The target is a WYL domain-containing protein from Bacillaceae, possibly just one domain of it. Its binding site is a largely hydrophobic patch of strands, bordered by helices and charged side chains.

Target sequence: MNKLLLQSINQQKRLYIIYLSNTNQITKRMIRVIRINEDRVLAYCYFKQKFRIFKLENILAVEPVREHFGA

Starting nanobody: EVQLQASGGGFVQPGGSLRLSCAASGYTVSSYTNGWFRQAPGKEREFVSAIGPGSGGGTYYADSVKGRFTISRDNSKNTVYLQMNSLRAEDTATYYCAPSLRAILAAGTDLSAYWGQGTQVTVSS

The two are predicted to dock like this:
């Protein structure tokens, strides 16, 4: 299991994903990952304020959300 | 383990062309979606282009590069390409290639490892 994904699951860390939607649009989404299986990610989507299922094949990038600067 | 090596960057004048290569190992490029991303200093990493799996896989482009950039792949070399034409100063960035998250998880690789060092493209008169 990838470290960013584990941190999101276990420590409720937010992530940005770049996602290819069913309408073939590229979007950036802020999520918190709940659960992952072979094909799908169940996550809370902050912009939609609801839980969503994302297809793993359509997640093109994952990056941490910067929470703050400094120590 | 998944490894991707982006190369082919360089210095070029506005209006010039470059072809970037992303040689992959540890997974089969044609079985997954692969993408190109870029990051300029002081900016967030942004999507550039992607190519879907299989012979019927679609190609996708950010609006800022449509008509100028072309993504392709050579399955016999397990390599993804980005042909960049009509380059502009705003295309200056470090370019990265990456597979979809599905490929990363299937190969058991840490996501931070798959970004690699990228390849620098500098467009300046």
């Amino acid at each position: 299991m990838n470290k960013l994904l584990l941190q999101s699951i276990n420590q409720q860390k937010r992530l940005y994903i770049i996602y290819l939607s069913n309408t073939n649009q590229i979007t950036k989404r802020m999520i918190r990952v709940i659960r992952i299986n072979e094909d799908r990610v169940l996550a809370y989507c902050y912009f939609k304020q609801k839980f969503r299922i994302f297809k793993l094949e359509n997640i093109l990038a994952v990056e941490p959300v910067r929470e703050h600067f400094g120590a | 383990e998944v490894q991707l090596q982006a190369s082919g960057g360089g210095f070029v004048q506005p209006g010039g062309s470059l072809r970037l290569s992303c040689a992959a190992s540890g997974y089969t490029v044609s079985s997954y979606t692969n993408g190109w991303f870029r990051q300029a200093p002081g900016k967030e990493r942004e999507f550039v282009s992607a190519i879907g799996p299989g012979s019927g896989g679609g190609t996708y482009y950010a609006d800022s590069v449509k008509g100028r950039f072309t993504i392709s792949r050579d399955n016999s070399k397990n390599t993804v390409y980005l042909q960049m034409n009509s380059l502009r100063a705003e295309d200056t960035a470090t370019y990265y290639c990456a597979p979809s998250l599905r490929a990363i998880l299937a190969a058991g690789t840490d996501l931070s490892a798959y970004w690699g060092q990228g390849t620098q493209v500098t467009v300046s008169s």

All structures and binding effects here are computed predictions, not laboratory measurements. Residues are numbered sequentially along each chain, not by an antibody scheme. Every change is made to the binder, and each design is compared with the baseline, the best design so far.

## Design 1

How does p.Arg102Asn + p.Leu111Met bind compared with the starting baseline?

More weakly, the prediction says. In CDR3, Arg102 originally forms a salt bridge with target Asp39, while Leu111 rests against target Asn2 and Val62. The variant has no reliable placement, so its contacts are unknown.

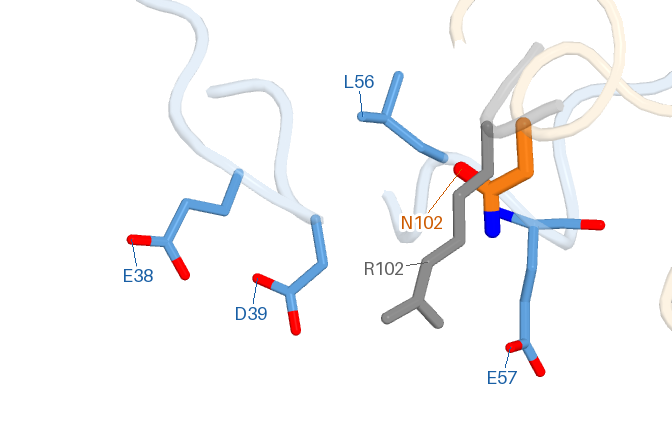
The p.Arg102Asn change is shown near target Asp39, Leu56 and Glu57, with the old side chain gray, the new one orange and target residues blue. Only one of the repeated predictions is pictured each time, with dashes for its possible hydrogen bonds; the text follows the consensus of the predictions, so the two can differ.

## Design 2

What is the predicted consequence of p.Arg102Asn + p.Ala113Asn?

Improvement, and both changes enter the baseline. Asn102 still touches target Leu56 and Glu57, but the salt bridge goes, as do hydrogen bonds from binder Thr33 and Ser100 to Glu57. Position 113 makes no lasting contact either way. The contacts do not explain the gain, though the result casts suspicion on Met111 in design 1.

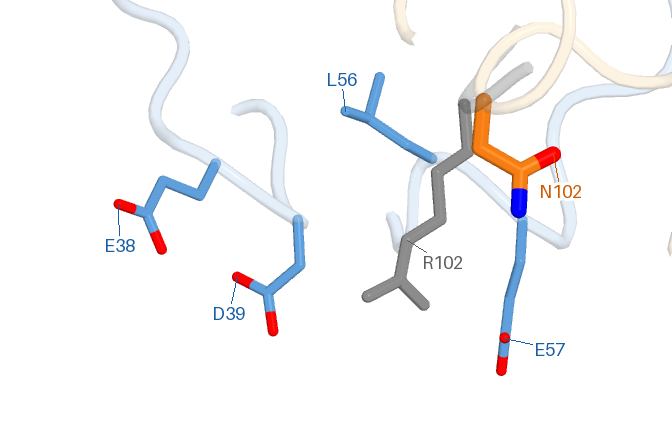
The p.Arg102Asn change appears beside target Asp39, Leu56 and Glu57.

## Design 3

If you try p.Asp110Ile + p.Tyr114Asn, what should you anticipate?

A large predicted decline. Asp110 only grazes target Asn2 and Lys3, whereas Tyr114 hydrogen-bonds to the backbone of target Val62. Asparagine may be too short to do that, but no dependable complex emerges.

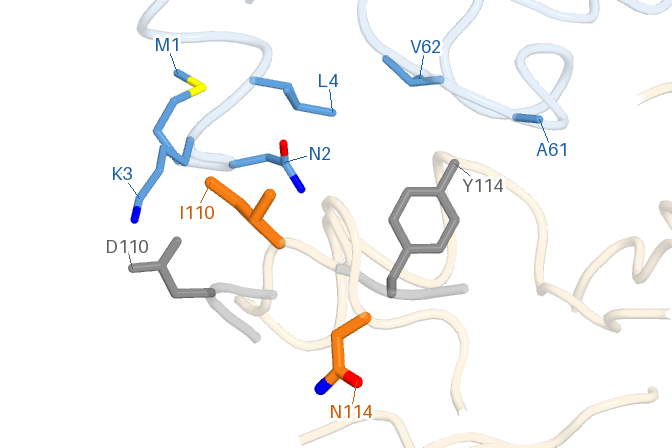
Overlaid on the earlier pose, p.Asp110Ile + p.Tyr114Asn appears with target Asn2, Lys3 and Val62.

## Design 4

Say we introduce p.Thr33Lys + p.Gly58Asp: gain, loss or no real change?

A predicted gain, and both are kept. In CDR1, Lys33 retains threonine's contact with target Leu60, reaches target Leu20 and hydrogen-bonds to target Asn58. Its long carbon chain and polar tip seem suited to this edge of the hydrophobic patch. Asp58 in CDR2, like the glycine it replaces, has no stable contact but may still contribute.

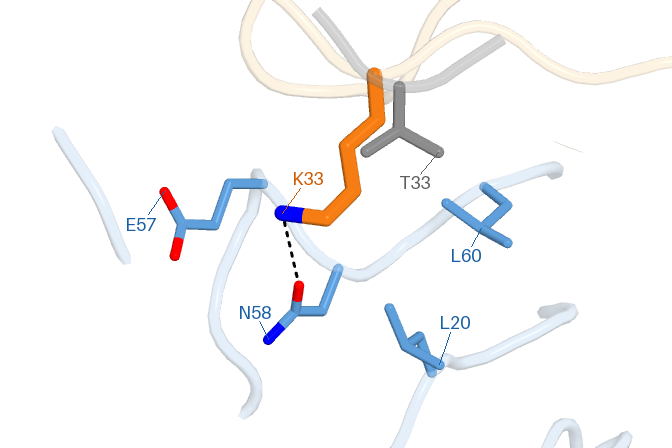
The p.Thr33Lys change sits among target Leu20, Glu57, Asn58 and Leu60.

## Design 5

How does p.Pro99Trp + p.Tyr114Val bind relative to the baseline?

Far more weakly, as modelled. At baseline, Pro99 brushes target Leu60, and Tyr114 now only skims target Ala61 and Val62. The variant cannot be placed reliably. Losing proline's rigidity, adding tryptophan's bulk or removing the tyrosine ring could each disturb CDR3.

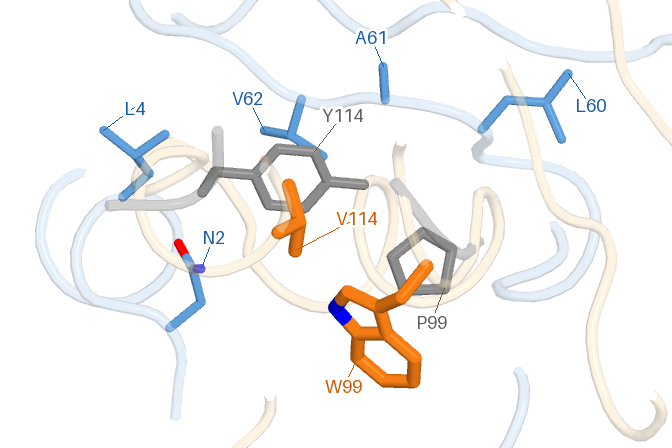
The earlier pose carries p.Pro99Trp + p.Tyr114Val near target Leu60, Ala61 and Val62.

## Design 6

Which word describes the computed effect of p.Lys33Thr + p.Asn102Arg?

Decline. Binder Thr33 and Ser100 recover their hydrogen bonds to target Glu57, but position 33 loses target Leu20 and Asn58, and framework Phe47 leaves target Ile18. Arg102 lacks the backbone hydrogen bond that Asn102 makes to target Leu56 in this baseline. Bonding to Glu57 apparently does not compensate.

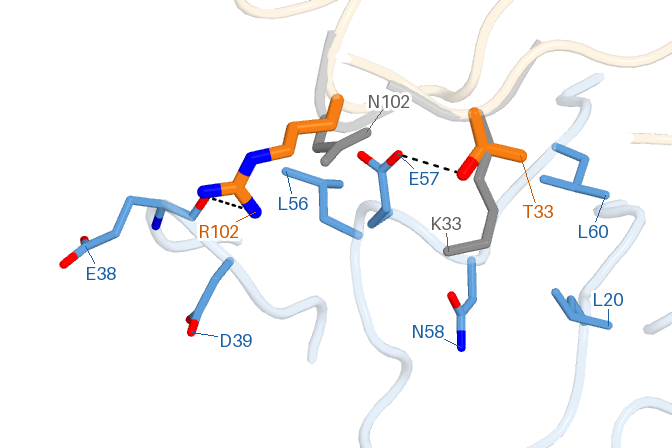
The p.Lys33Thr + p.Asn102Arg pair is shown with target Leu20, Leu56, Glu57 and Asn58.

## Design 7

What would you expect from p.Pro99Thr + p.Asp110Met?

A steep drop in predicted binding. Pro99 lightly touches target Leu60, as Asp110 does target Asn2 and Lys3, and the variant's position is uncertain. Such faint contacts explain little, so these CDR3 residues may matter more for loop shape.

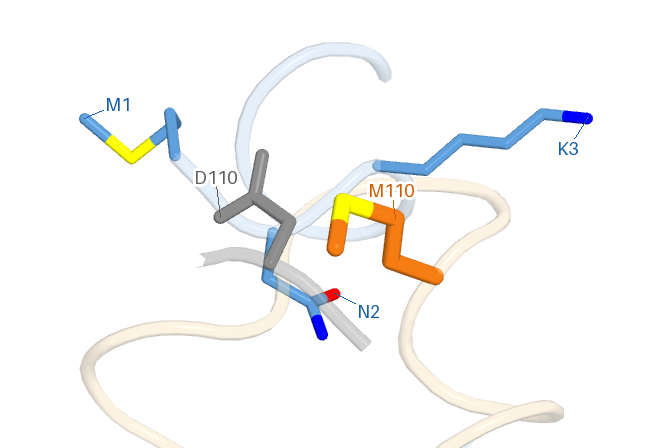
Laid onto the earlier pose, p.Asp110Met lies by target Met1, Asn2 and Lys3.

## Design 8

Suppose we make p.Leu111Asp + p.Tyr114Arg: gain, loss or neither?

A large computed loss. Leu111 grazes target Asn2, and Tyr114 grazes target Ala61 and Val62. Their replacements yield no trustworthy complex, perhaps because charges are costly to bury beside a mostly nonpolar surface.

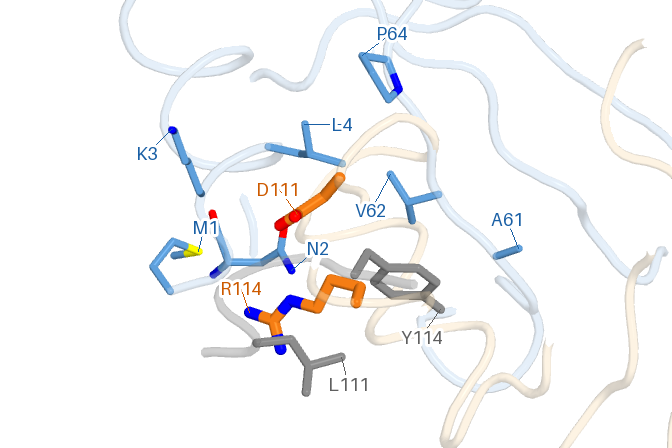
The p.Leu111Asp + p.Tyr114Arg pair is overlaid on the earlier pose near target Asn2, Ala61 and Val62.

## Design 9

How does p.Gly56Asp + p.Ile104Leu compare with the baseline?

It is predicted to bind more tightly, and both changes carry forward. Neither position 56 in CDR2 nor 104 in CDR3 steadily touches the target, before or after. Elsewhere, binder Tyr114 settles against target Val62 and hydrogen-bonds to its backbone, while binder Leu101 loses contact with that valine. The benefit may be indirect, through loop positioning.

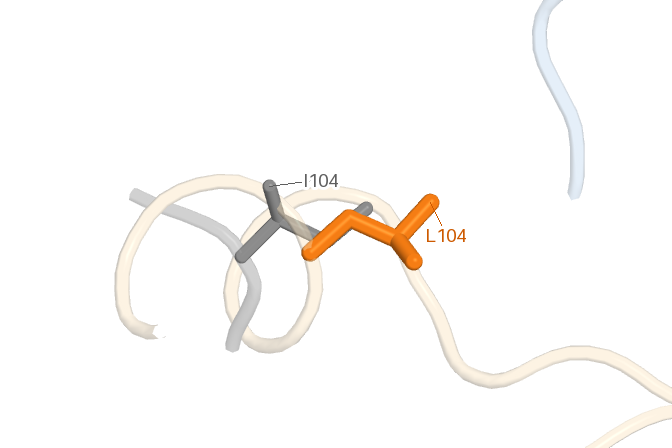
The p.Ile104Leu change is shown with no target residue near enough to draw.

## Design 10

What is predicted for p.Ser100His + p.Leu111Ile?

Decline, and a large one. Ser100 lies against target Glu57, and Leu111 now nestles among target Asn2, Leu4, Leu5 and Val62. Histidine's bulk or isoleucine's earlier branching may fit poorly, though there is no reliable structure to check.

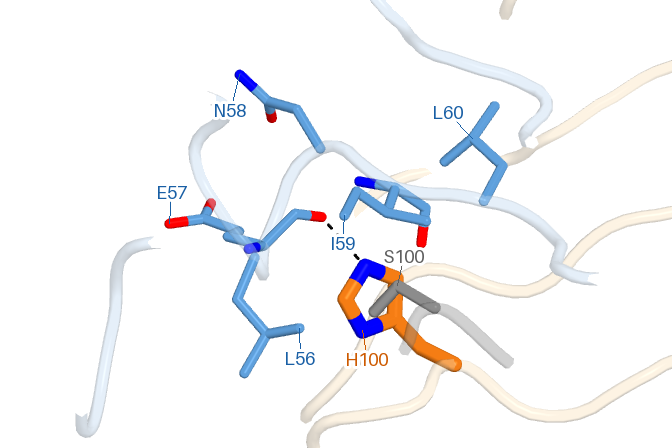
The p.Ser100His change appears alongside target Leu56 through Leu60.

## Design 11

If you try p.Lys33Arg + p.Leu105Thr, what outcome is likely?

A decline in modelled binding. Arg33 keeps lysine's contacts and adds a hydrogen bond to the backbone of target Glu57, while framework Tyr60 gains one to target Asn24. However, Leu105 presses against target Asn2, Leu5 and Leu56, whereas Thr105 scarcely reaches the leucines. Lost hydrophobic packing plausibly outweighs the added bonds.

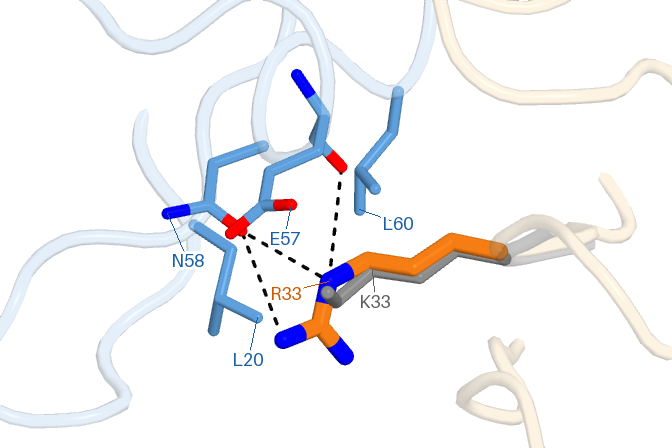
The p.Lys33Arg change is drawn with target Leu20, Glu57, Asn58 and Leu60.

## Design 12

Say we build p.Ser100Val + p.Leu101His: gain, loss or no difference?

A heavy predicted loss. Ser100 meets target Glu57, while Leu101 contacts target Leu56 and Ile59 and forms a backbone hydrogen bond with the latter. The variant finds no convincing placement. Polar histidine may suit that greasy spot poorly, and valine may crowd the loop.

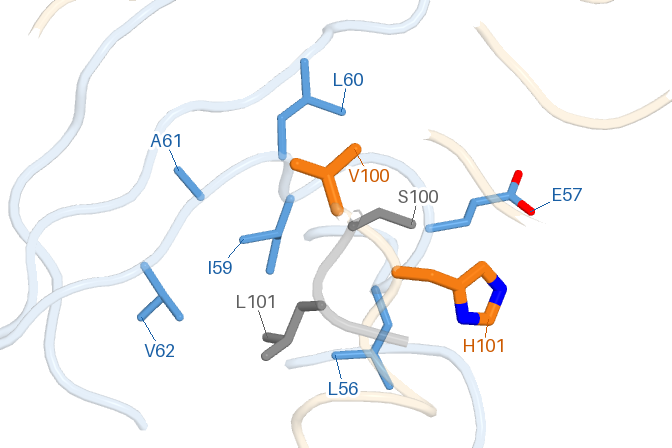
On the earlier pose, p.Ser100Val + p.Leu101His lies near target Leu56, Glu57 and Ile59.

## Design 13

How does p.Lys33Trp + p.Tyr114Leu bind compared with the baseline?

Much more weakly, by prediction. Trp33 keeps target Leu20 and Leu60 but loses the hydrogen bond to target Asn58. Leu114, lacking a hydroxyl, only brushes target Val62. Binder Phe47, Ser100 and Thr109 also lose contacts, although Tyr60 gains a bond to target Asn24. Hydrophobicity alone seems insufficient at one or both changed positions.

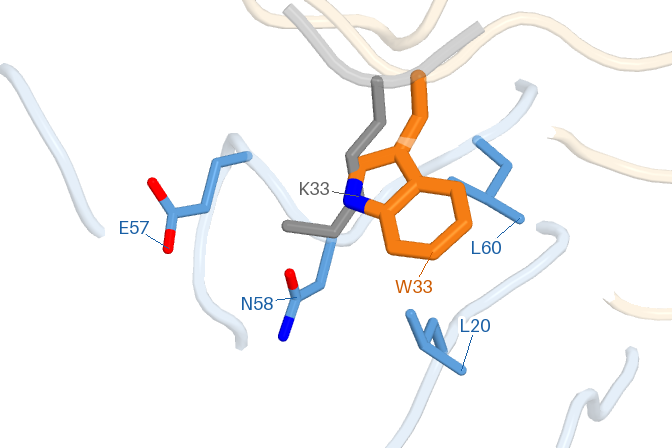
The p.Lys33Trp change is shown beside target Leu20, Asn58 and Leu60.

## Design 14

What verdict sums up p.Ser100Asp + p.Leu105Phe?

Decline, predicted to be severe. Aspartate brings a negative charge to where serine touches target Glu57, and phenylalanine puts a rigid ring where leucine fits target Leu5 and Leu56. Repulsion and crowding are both plausible, but the new contacts remain unresolved.

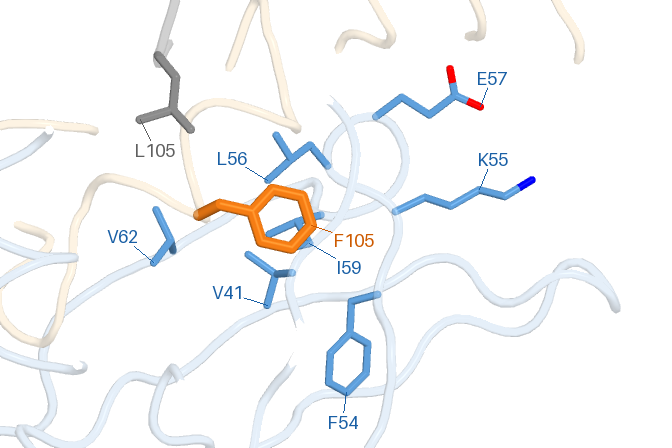
Superimposed on the earlier pose, p.Leu105Phe appears with target Phe54, Leu56 and Ile59.

## Design 15

What would you anticipate from p.Lys33Pro + p.Asn102Asp?

A sharp computed decline, with no dependable bound arrangement. Proline lacks the reach and polar tip that lysine offers target Leu20 and Asn58. Aspartate may also repel target Glu57, which neutral Asn102 touches.

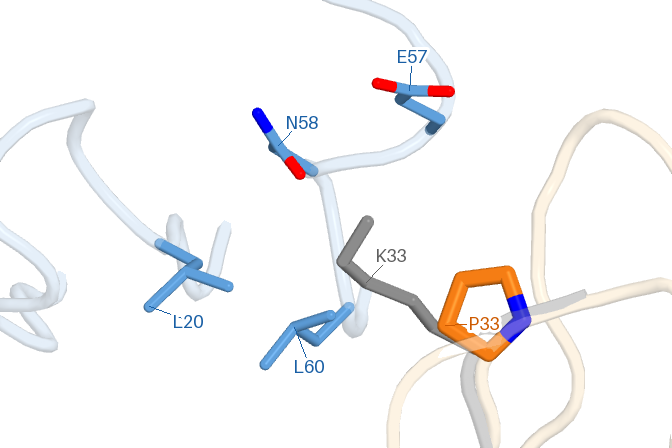
The p.Lys33Pro change is placed on the earlier pose near target Leu20, Asn58 and Leu60.

## Design 16

Suppose we introduce p.Asn102Tyr + p.Tyr114Val: gain, loss or little change?

A large loss is predicted. Tyr102 preserves contact with target Leu56 and Glu57. Val114 gives up both the packing and the hydrogen bond at target Val62, although binder Leu101 regains contact there. Position 114 is the likelier cause, but it is not tested alone.

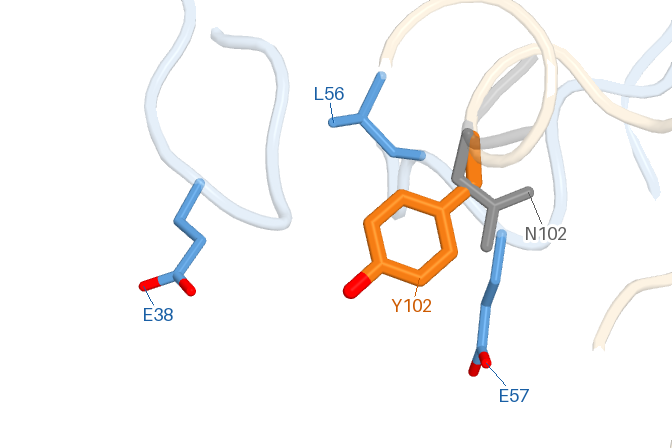
The p.Asn102Tyr change appears with target Glu38, Leu56 and Glu57.

## Design 17

How does p.Leu101Asp + p.Leu105Tyr fare against the baseline?

Its expected binding is far weaker. Both original leucines lean on target Leu56, with Leu101 also meeting target Ile59 and Leu105 target Leu5. A charge and a bulky ring probably disrupt this cluster, though the variant's placement is uncertain.

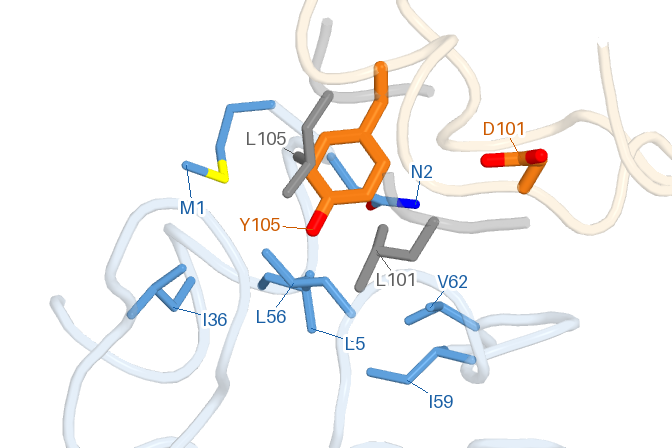
The p.Leu101Asp + p.Leu105Tyr pair is drawn among target Leu5, Leu56 and Ile59.

## Design 18

What does p.Lys33Thr + p.Asn102Arg bring to the present baseline?

Decline, in the prediction. Arg102 restores the salt bridge to target Asp39 and bonds backbone to backbone with target Leu56, but leaves target Glu57. Thr33 loses target Leu20 and Asn58, and binder Phe47 loses target Ile18. These last losses echo design 6 and may outweigh the salt bridge.

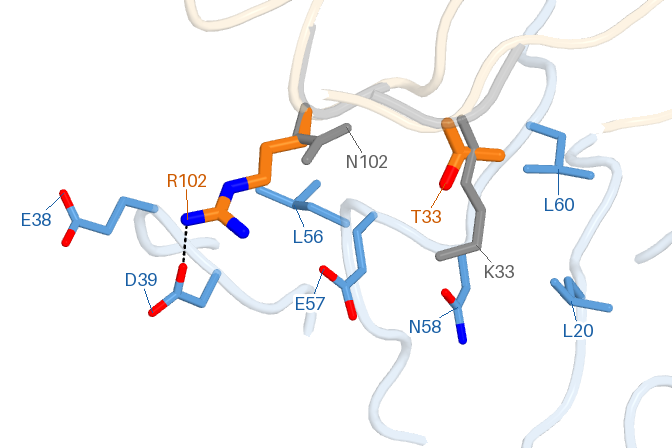
The p.Lys33Thr + p.Asn102Arg pair appears with target Leu20, Asp39, Leu56 and Asn58.

## Design 19

If you try p.Leu105Phe + p.Ser112Val, what should you expect?

A large decline in predicted binding. Phe105 keeps target Leu56 but trades target Asn2 and Leu5 for Ile36. Val112 loses serine's faint touch on target Leu4 and Pro64, and binder Tyr114 no longer rests against target Val62. Either change may shift CDR3.

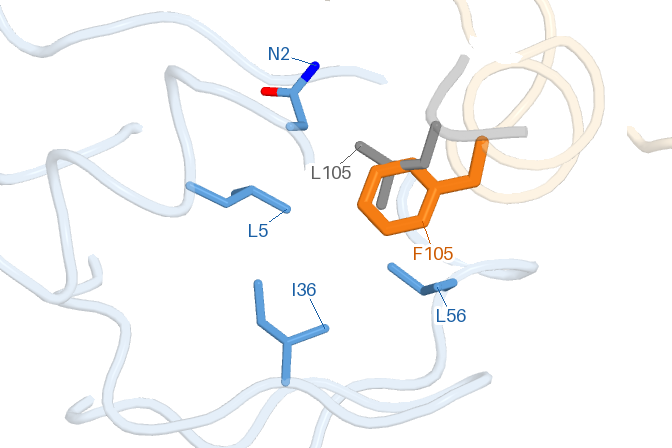
The p.Leu105Phe change is shown with target Asn2, Leu5, Ile36 and Leu56.

## The overall picture

Which design comes out best?

Design 9, which is predicted to bind far better than the start. It carries p.Thr33Lys + p.Gly56Asp + p.Gly58Asp + p.Arg102Asn + p.Ile104Leu + p.Ala113Asn.

Its sequence: EVQLQASGGGFVQPGGSLRLSCAASGYTVSSYKNGWFRQAPGKEREFVSAIGPGSDGDTYYADSVKGRFTISRDNSKNTVYLQMNSLRAEDTATYYCAPSLNALLAAGTDLSNYWGQGTQVTVSS

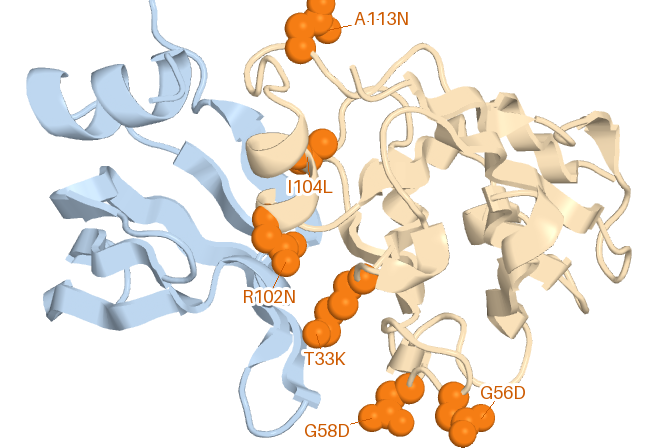
The whole final complex shows the target in pale blue and the binder in pale orange, with side chains that differ from the start as orange spheres.

What does this target want from a binder?

The predictions favor a hydrophobic center with polar edges. Framework Phe37, Phe47, Tyr60 and Trp115 cover target Ile18, Leu20, Ile26, Leu60 and Ala61, while binder Glu44 and Arg45 pair with target Lys28 and Glu63. These framework positions are never varied.

In CDR3, the predictions favor leucines at 101, 105 and 111 against the patch around target Leu5, Leu56, Ile59 and Val62, with Tyr114 bonding to the Val62 backbone. They also favor small Ser100 and neutral Asn102 beside target Glu57, and a long side chain with a polar tip, such as lysine, at binder position 33.

Because the changes come in pairs, individual preferences are inferences. With that caution, the predictions argue against putting charges or rings in place of those leucines, placing acids beside target Glu57, replacing binder Pro99, Asp110 or Tyr114, and trading close packing for extra hydrogen bonds.